Designing a nanobody against a bacterial peptidase domain

The target is a Peptidase S24/S26A/S26B/S26C domain-containing protein from Pseudomonadota, and the sequence may cover only one domain. The site consists of several beta strands and adjoining loops, including an arginine-rich stretch near the C-terminus.

Target sequence: MSGGGCSELEPYALQVKGDSMSPEFWDGCIIIIDPGAQAVNGAYVVIDYDGDTIFRQFIVEGERRYLKALNEEYPVTELTGSFNVRGIVVQRAGRRRSQHKHCV

Starting nanobody (VHH): QVQLQESGGGLVQPGGSLRLSCAASGRTDGIDLMSWFRQAPGKEREFVATALVKKDETFYADSVQGRFTVSRDNAKNTVYLQMNSLKPEDTAVYYCAITILRSPYYLKVYWGQGTQVTVSS

Predicted structure:
Amino acid sequence: MSGGGCSELEPYALQVKGDSMSPEFWDGCIIIIDPGAQAVNGAYVVIDYDGDTIFRQFIVEGERRYLKALNEEYPVTELTGSFNVRGIVVQRAGRRRSQHKHCV
Amino acid sequence: QVQLQESGGGLVQPGGSLRLSCAASGRTDGIDLMSWFRQAPGKEREFVATALVKKDETFYADSVQGRFTVSRDNAKNTVYLQMNSLKPEDTAVYYCAITILRSPYYLKVYWGQGTQVTVSS
């Protein structure tokens, strides 16, 4: 019963939805999340805040914390209430070979 | 309550091939991704490949791109990993994982017990 699926510290895959982290993390790409890692300044995080789970860059300036989208059309949000960092992005997976990222 | 049963691991020479299978049973509705990860002794578990359940899309770690192919049999709730051109560096326990994502607020990951793949001359 409790054998598989128990580790909260193992990385897992998640599909990005939306364009807030474009162009580096485009809509539909696969990111690998490390739930055991500590979020530091500049980390890319999956975070629960204000009733939503969102994907942003975590910015620390002194005692203040912000969520920044890589797509500059999205506003920067200051974290002033409770939040829960689910984990940090450690990898972006490549699409299948038919997309031919392997250039000459 | 999801159970994952992996199979197909074994010992193979460099350059050889293996096909891994992972069958999901139990409450399998809502699966979003079916993935393969691996863990070599003394290393962190790392991503290998994933298949989307609702689309015909697959994604790979750079280290296996072009050598490994992930596929699904929707009727059997089974994900496969075809591993070709195997190298000693591919030696690891291979874990199947499924990701259930029903809404922006619900995420659950289930893991199999793993199957050993050993590539040595």
């Amino acid at each position: 019963m409790s054998g598989g699926g128990c580790s909260e510290l193992e990385p897992y895959a998640l599909q990005v939805k939306g364009d807030s982290m474009s162009p580096e993390f485009w809509d539909g790409c696969i990111i690998i999340i490390d739930p055991g890692a500590q979020a530091v300044n500049g980390a890319y995080v999956v975070i629960d805040y204000d009733g939503d789970t969102i994907f942003r860059q975590f910015i620390v300036e002194g005692e203040r914390r912000y969520l920044k989208a890589l797509n500059e059309e999205y506003p920067v949000t200051e974290l002033t209430g409770s939040f829960n960092v689910r984990g940090i992005v450690v990898q972006r997976a490549g699409r299948r070979r038919s997309q031919h990222k392997h250039c000459v | 309550q999801v159970q994952l049963q992996e199979s197909g691991g074994g010992l193979v020479q460099p350059g050889g091939s293996l096909r891994l299978s992972c069958a999901a049973s139990g409450r399998t509705d809502g699966i979003d991704l079916m993935s393969w990860f691996r863990q070599a002794p003394g290393k962190e578990r790392e991503f290998v490949a994933t298949a989307l359940v609702k689309k015909d899309e697959t994604f790979y770690a750079d280290s296996v791109q072009g050598r490994f192919t992930v596929s699904r049999d929707n009727a059997k709730n089974t994900v496969y990993l075809q591993m070709n051109s195997l190298k000693p560096e591919d030696t690891a326990v291979y874990y199947c994982a499924i990701t259930i994502l029903r809404s922006p607020y619900y995420l659950k990951v289930y893991w199999g017990q793993g199957t050993q793949v050993t590539v040595s001359s």

Numbering is sequential along each chain rather than following an antibody scheme. All structures and binding effects here are computed estimates, untested by experiment. Each round makes substitutions in the current lead, initially the starting nanobody, and is judged against it.

Q: Imagine changing only the binder's Lys55 to Ser. How would affinity compare?

A: Predicted affinity is roughly unchanged, and the substitution is not kept. Neither side chain at this CDR2 position makes steady contact with the target, which probably explains the indifference. Elsewhere, the binder's Leu107 loses touch with target Tyr12 at no evident cost.

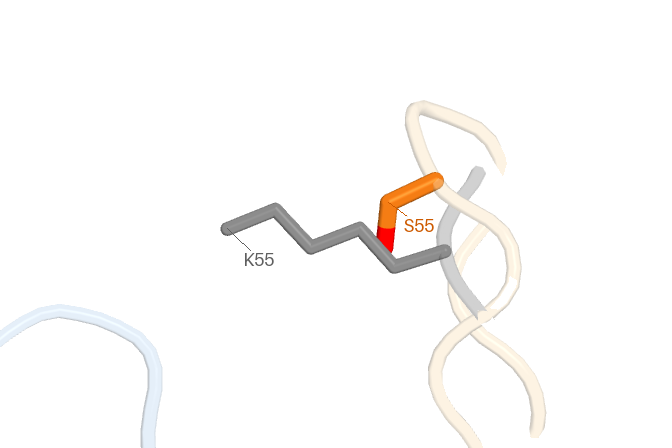
Lys55 to Ser, with no target residue close enough to draw; close-ups show old side chains in gray, new ones in orange and target residues in blue. Each close-up shows one of several predicted models, with close polar atoms joined by dashes; only those that persist from model to model count as bonds in the text.

Q: Does Thr58 to Leu, in CDR2, weaken or strengthen the binder's grip?

A: It weakens the predicted grip and is dropped. Thr58 forms a backbone-to-backbone hydrogen bond with target Arg96, whereas leucine loses it and only grazes target Arg95. Threonine's beta-branched side chain favors an extended backbone and may help hold that pairing in place.

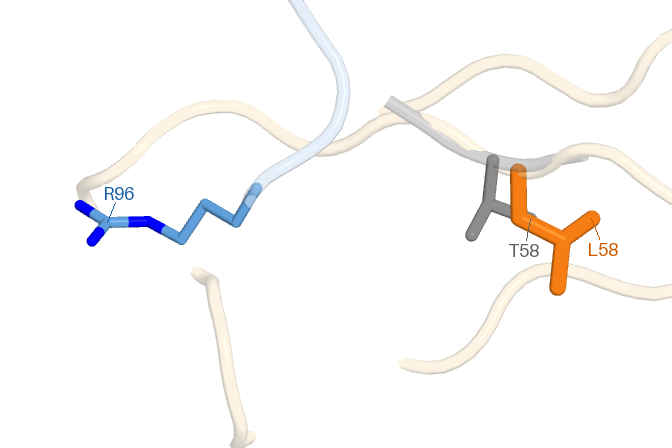
Thr58 to Leu beside target Arg96.

Q: Would Ser35 to His, Leu52 to Tyr and Tyr105 to Leu together be a step backward?

A: Yes, predicted binding worsens greatly, and the lead stands. Originally, Ser35 in CDR1 brushes target Ala13, Leu52 in CDR2 brushes target Gln15 and Ile30, and Tyr105 in CDR3 lies against and hydrogen bonds to target Gly51 and Asp52. The variant has no reliable placement on the target. Crowding by the new rings is possible, but no single substitution can be blamed.

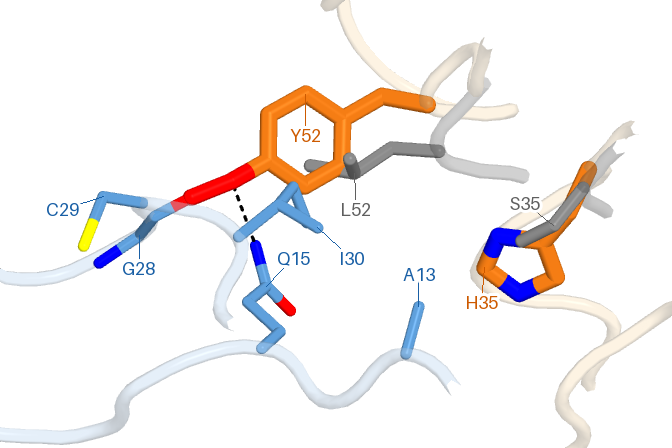
Leu52 to Tyr and Ser35 to His near target Ala13, Gln15 and Ile30.

Q: Is Phe59 to Tyr, in CDR2, worth making?

A: Probably not, since binding is predicted to fall, and phenylalanine stays. Its ring rests against target Ile30, Gly94 and Arg95. Tyrosine keeps these neighbors and adds Ala93, so lost contacts do not explain the result. The polar hydroxyl may be costly to bury here.

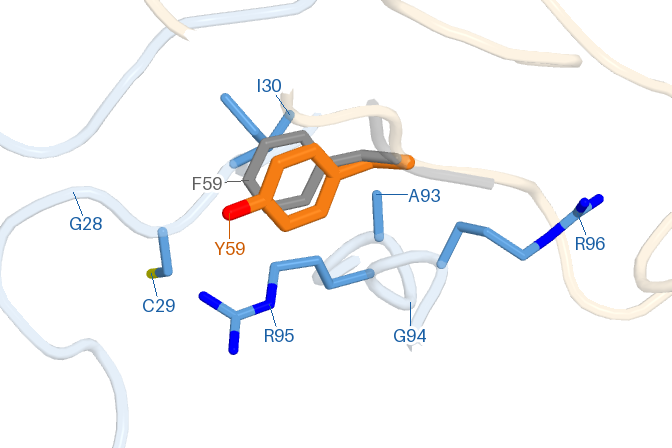
Phe59 to Tyr among target Ile30, Ala93, Gly94 and Arg95.

Q: Suppose the binder takes Leu33 to Phe, Leu52 to Asn and Tyr105 to Phe. What happens to affinity?

A: Predicted affinity is far lower, and all are discarded. Leu33 in CDR1 normally nestles against target Ala13, Leu14 and Ile30. The variant puts a bulkier ring there, makes position 52 polar and removes the hydrogen-bonding hydroxyl at 105. Its modeled position is too uncertain to show which change matters.

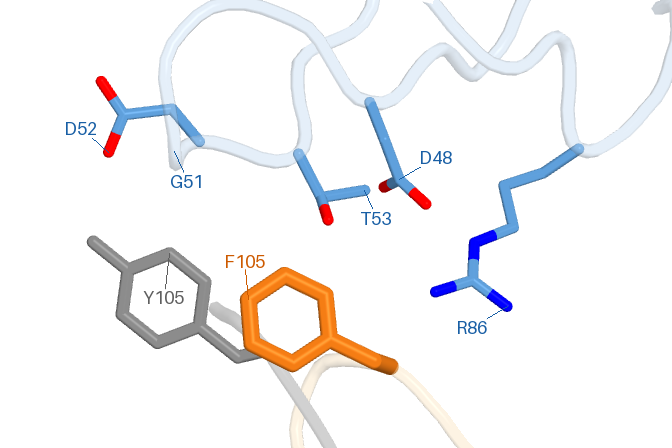
Tyr105 to Phe near target Gly51, Asp52 and Thr53.

Q: Do Leu52 to Met and Tyr105 to Phe loosen or tighten the grip?

A: Neither; the predicted grip is essentially unchanged, as is the lead. Methionine leans on target Gln15, which leucine only skims. Phenylalanine stays against target Gly51 and Asp52 without tyrosine's hydrogen bonds. Those bonds seem dispensable in this arrangement, although the substitutions could offset each other.

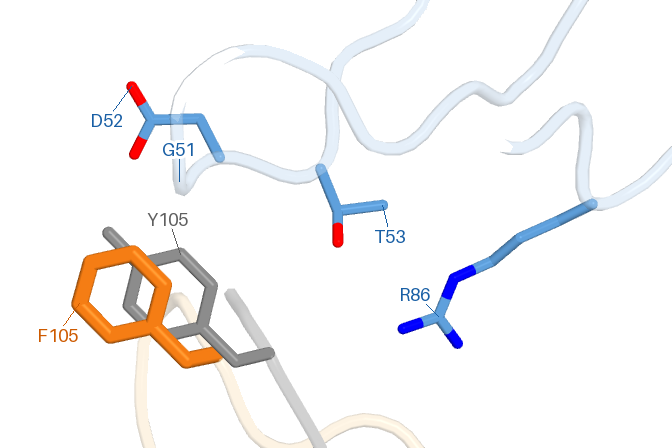
Tyr105 to Phe beside target Gly51 and Asp52.

Q: Would Ser35 to Asp set the binder back?

A: Yes, predicted binding is much worse, so serine remains. Serine only lightly meets target Ala13, yet with aspartate the model finds no dependable binding arrangement. A plausible inference is that this spot has little room and no partner for a buried charge.

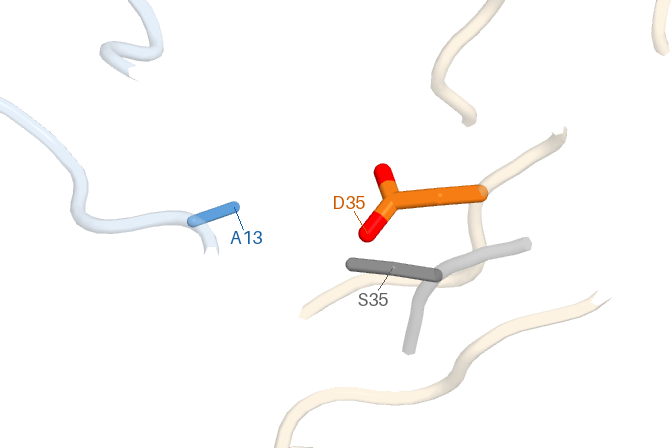
Ser35 to Asp next to target Ala13.

Q: What about Ser35 to Gly with Phe59 to Tyr? Worth it?

A: Probably not; a loss of binding is expected, and neither is kept. Glycine gives up the light touch on target Ala13. Tyrosine hydrogen bonds to the backbone of target Gly28 and meets Ile30, Ala93 and Arg95, but no longer Gly94. The binder's Leu107 also leaves target Tyr12. Tyr59 alone already fares worse, so glycine's own effect is unclear.

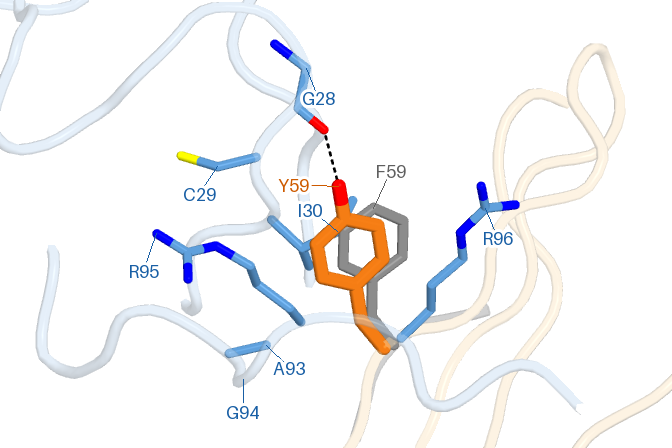
Phe59 to Tyr near target Gly28, Ile30, Ala93 and Arg95.

Q: If the only difference is Leu52 to Arg, how does affinity compare?

A: It is predicted to be lower, and the lead stands. Arginine lies along target Gln15 and hydrogen bonds to it, while the binder's Leu107 reaches target Arg86. These gains do not explain the decline. Leucine's slight contact with target Ile30 disappears, and a charge may be unwelcome beside that nonpolar residue.

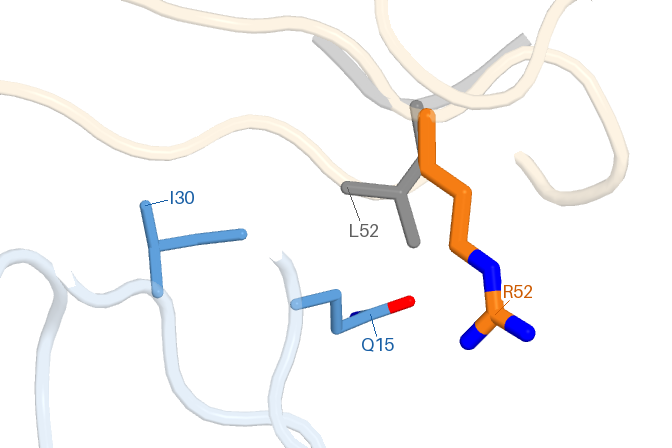
Leu52 to Arg beside target Gln15 and Ile30.

Q: Do Leu101 to Tyr, Tyr105 to Phe and Leu107 to Pro, all in CDR3, weaken or strengthen the hold?

A: They strengthen the predicted hold, and this variant becomes the current lead. Where Leu101 only grazes target Lys17, tyrosine rests on target Leu14 and hydrogen bonds to the Gln15 backbone. Residue 105 moves from target Gly51 and Asp52 to a hydrophobic patch of Leu14, Val16, Val46 and Phe55. Proline keeps leucine's contacts with target Tyr12 and Leu14 and may stiffen the loop. The binder's Pro104 and Tyr106 now meet target Lys17 and Arg86, respectively. The reseated loop probably explains the gain, with credit belonging to the combination.

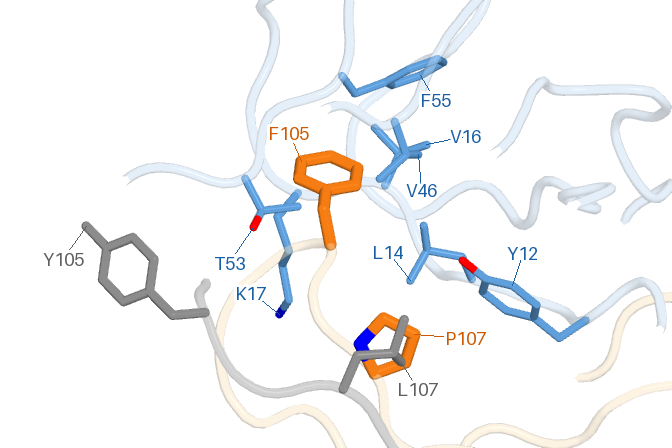
Tyr105 to Phe and Leu107 to Pro in superimposed models, with target Tyr12, Leu14, Val16, Val46 and Phe55.

Q: Would Leu33 to Tyr, Thr50 to Met and Leu52 to Ser be a step backward?

A: Yes, a large one in predicted binding, and none is kept. Tyr33 trades target Ala13, Leu14 and Ile30 for Gln15. In CDR2, Met50 touches target Ile30 as threonine does, but Ser52 loses leucine's contacts with Gln15 and Ile30. The binder's Tyr101 also loses its hydrogen bond. Despite some new contacts elsewhere, the set seems to disrupt the central nonpolar packing.

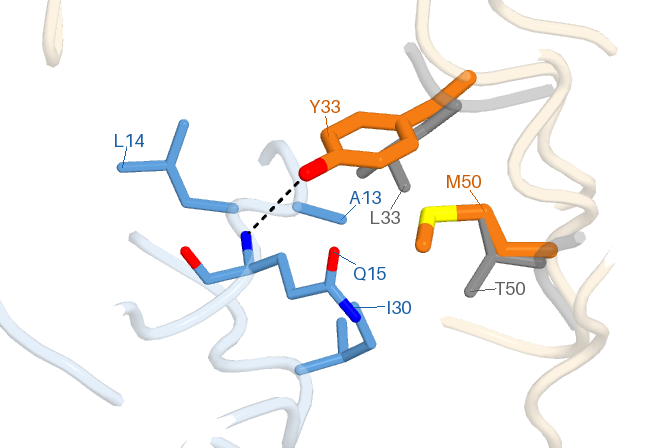
Leu33 to Tyr and Thr50 to Met near target Ala13, Leu14, Gln15 and Ile30.

Q: Are Thr50 to His and Pro107 to Gln worth trying together?

A: Probably not; binding is predicted to fall steeply, so the lead stays. Thr50 sits against target Ile30, and Pro107 against target Tyr12 and Leu14. Both replacements bring larger, polar groups to largely nonpolar surfaces, and either could be responsible. The variant cannot be placed with confidence, so its contacts are unknown.

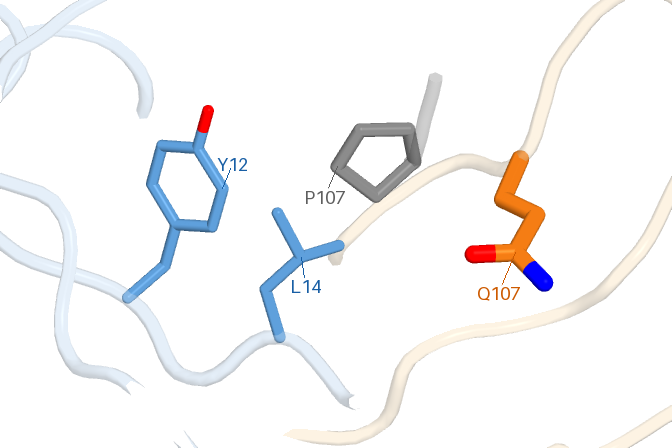
Pro107 to Gln in superimposed models, beside target Tyr12 and Leu14.

Q: Picture the current lead with just Phe59 to Asn. How does its affinity compare?

A: Predicted affinity is far lower, and phenylalanine stays. In this lead the ring spans target Cys29, Ile30, Ala93, Gly94 and Arg95, while asparagine reaches only Ile30 and Ala93. The binder shifts, breaking its Glu57 salt bridge to target Arg95 and its Thr58 backbone bond to Arg96. A new salt bridge from its Asp32 to target Lys17 does not compensate. The ring appears to anchor this edge of the interface.

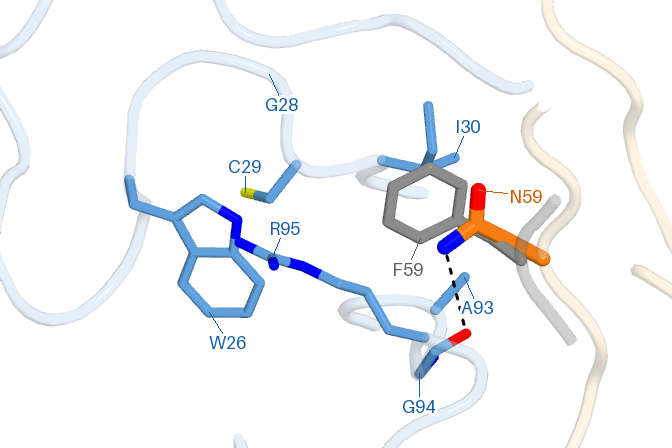
Phe59 to Asn among target Cys29, Ile30, Ala93, Gly94 and Arg95.

Q: Do Leu52 to Val and Phe105 to Tyr weaken or strengthen the grip?

A: They strengthen it in the prediction, and both are carried forward. The smaller valine keeps leucine's contacts with target Gln15 and Ile30. Tyrosine remains against target Val16, Val46 and Phe55, exchanges Leu14 for Ile54, and hydrogen bonds to the Lys17 backbone. That polar partner may make the hydroxyl useful in the reseated loop, though valine's share cannot be separated.

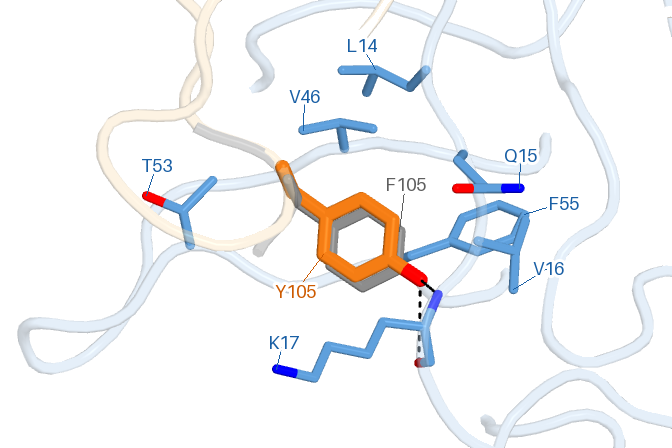
Phe105 to Tyr with target Val16, Lys17, Val46 and Phe55.

Q: Would Pro104 to Thr, in CDR3, be a setback?

A: No, predicted binding more or less stands still, and proline is retained. Both residues touch target Lys17, suggesting that this contact does not require proline's rigid ring. The binder's Phe59 gains target Trp26 while its Tyr105 loses target Val46, with little net effect.

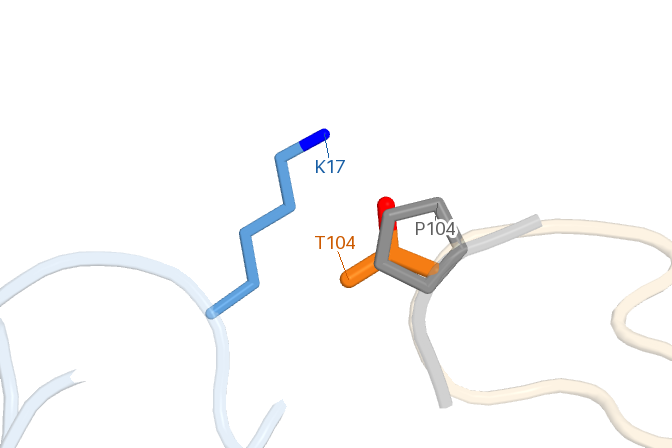
Pro104 to Thr beside target Lys17.

Q: Is Tyr101 to Gln worth it?

A: Probably, yes. A gain in binding is predicted, and this becomes the current lead. Glutamine preserves the contact with target Leu14 and the hydrogen bond to the Gln15 backbone, and also lies against Gln15. The binder's Val52 leaves that residue, but its Leu33 reaches it, its Phe37 meets target Ala13, and its Thr99 hydrogen bonds to the Ala13 backbone. The slimmer side chain may let the binder settle closer to this strand.

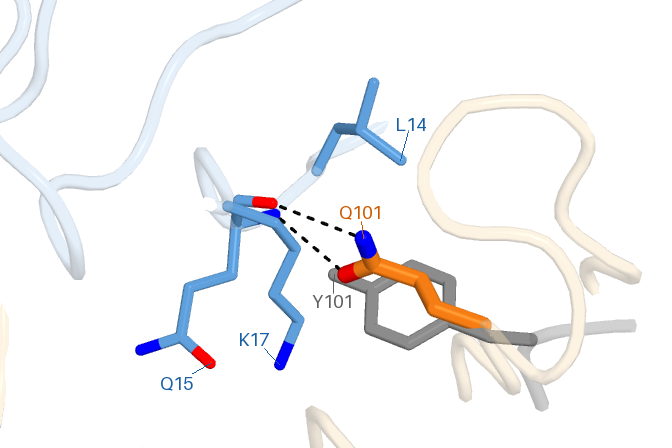
Tyr101 to Gln with target Leu14, Gln15 and Lys17.

Q: Imagine Thr50 to Ile, Gln101 to Phe and Tyr105 to Leu together. How would affinity compare?

A: It is predicted to be far lower, and the lead is unchanged. Ile50 still touches target Ile30. Phe101 keeps target Leu14 but loses the contact and hydrogen bond with Gln15. Leu105 retains only target Thr53 and Ile54, giving up the hydrophobic patch and the Lys17 bond. The binder's Leu33 and Phe37 lose contacts too. The CDR3 losses are a likely cause, although no substitution is isolated.

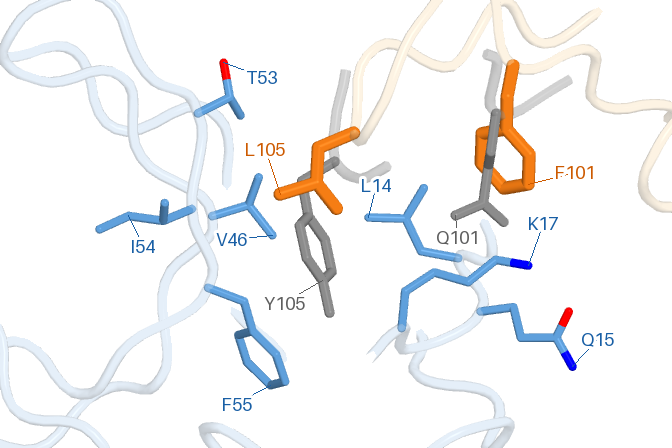
Tyr105 to Leu and Gln101 to Phe near target Leu14, Gln15, Lys17, Thr53 and Ile54.

The best design overall is the lead produced by Tyr101 to Gln. It differs from the start by Leu52 to Val, Leu101 to Gln and Leu107 to Pro, with position 105 back at tyrosine. Its modeled interface is confident, and its predicted binding is far better than the starting nanobody's.

Final sequence: QVQLQESGGGLVQPGGSLRLSCAASGRTDGIDLMSWFRQAPGKEREFVATAVVKKDETFYADSVQGRFTVSRDNAKNTVYLQMNSLKPEDTAVYYCAITIQRSPYYPKVYWGQGTQVTVSS

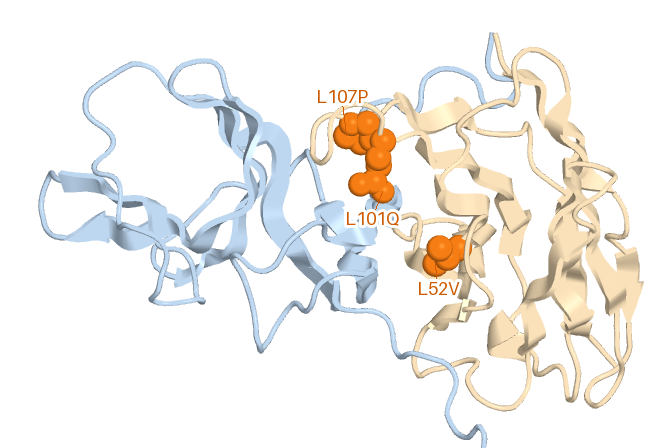
The final complex, with the target in pale blue, the binder in pale orange and side chains that differ from the start as orange spheres.

For this target, the predictions favor a binder that covers the strand from target Tyr12 to Gln15 and the nearby Ile30 with snug, mostly nonpolar side chains: Leu33, Phe37, Thr50 and Pro107. In CDR3, they favor a slim hydrogen-bonding residue at 101 and an aromatic at 105 that fills the patch around target Val16, Val46 and Phe55, with tyrosine also reaching the Lys17 backbone. At the arginine-rich loop, they favor Phe59 beside Thr58 and Tyr60, which pair with the target's backbone. Salt bridges from the binder's Glu57 to target Arg95 and its Arg45 to target Glu10 persist, though no round changes those residues.

The predictions favor keeping position 35 small and uncharged and position 52 nonpolar, while 55 and 104 tolerate the changes tried. They argue against Asp35, Arg52, Leu58, and either tyrosine or asparagine at 59. Larger residues at 33 and 50 also look risky, but appear only in combinations. An added hydrogen bond is no guarantee of a predicted gain; the surrounding side chains must fit as well.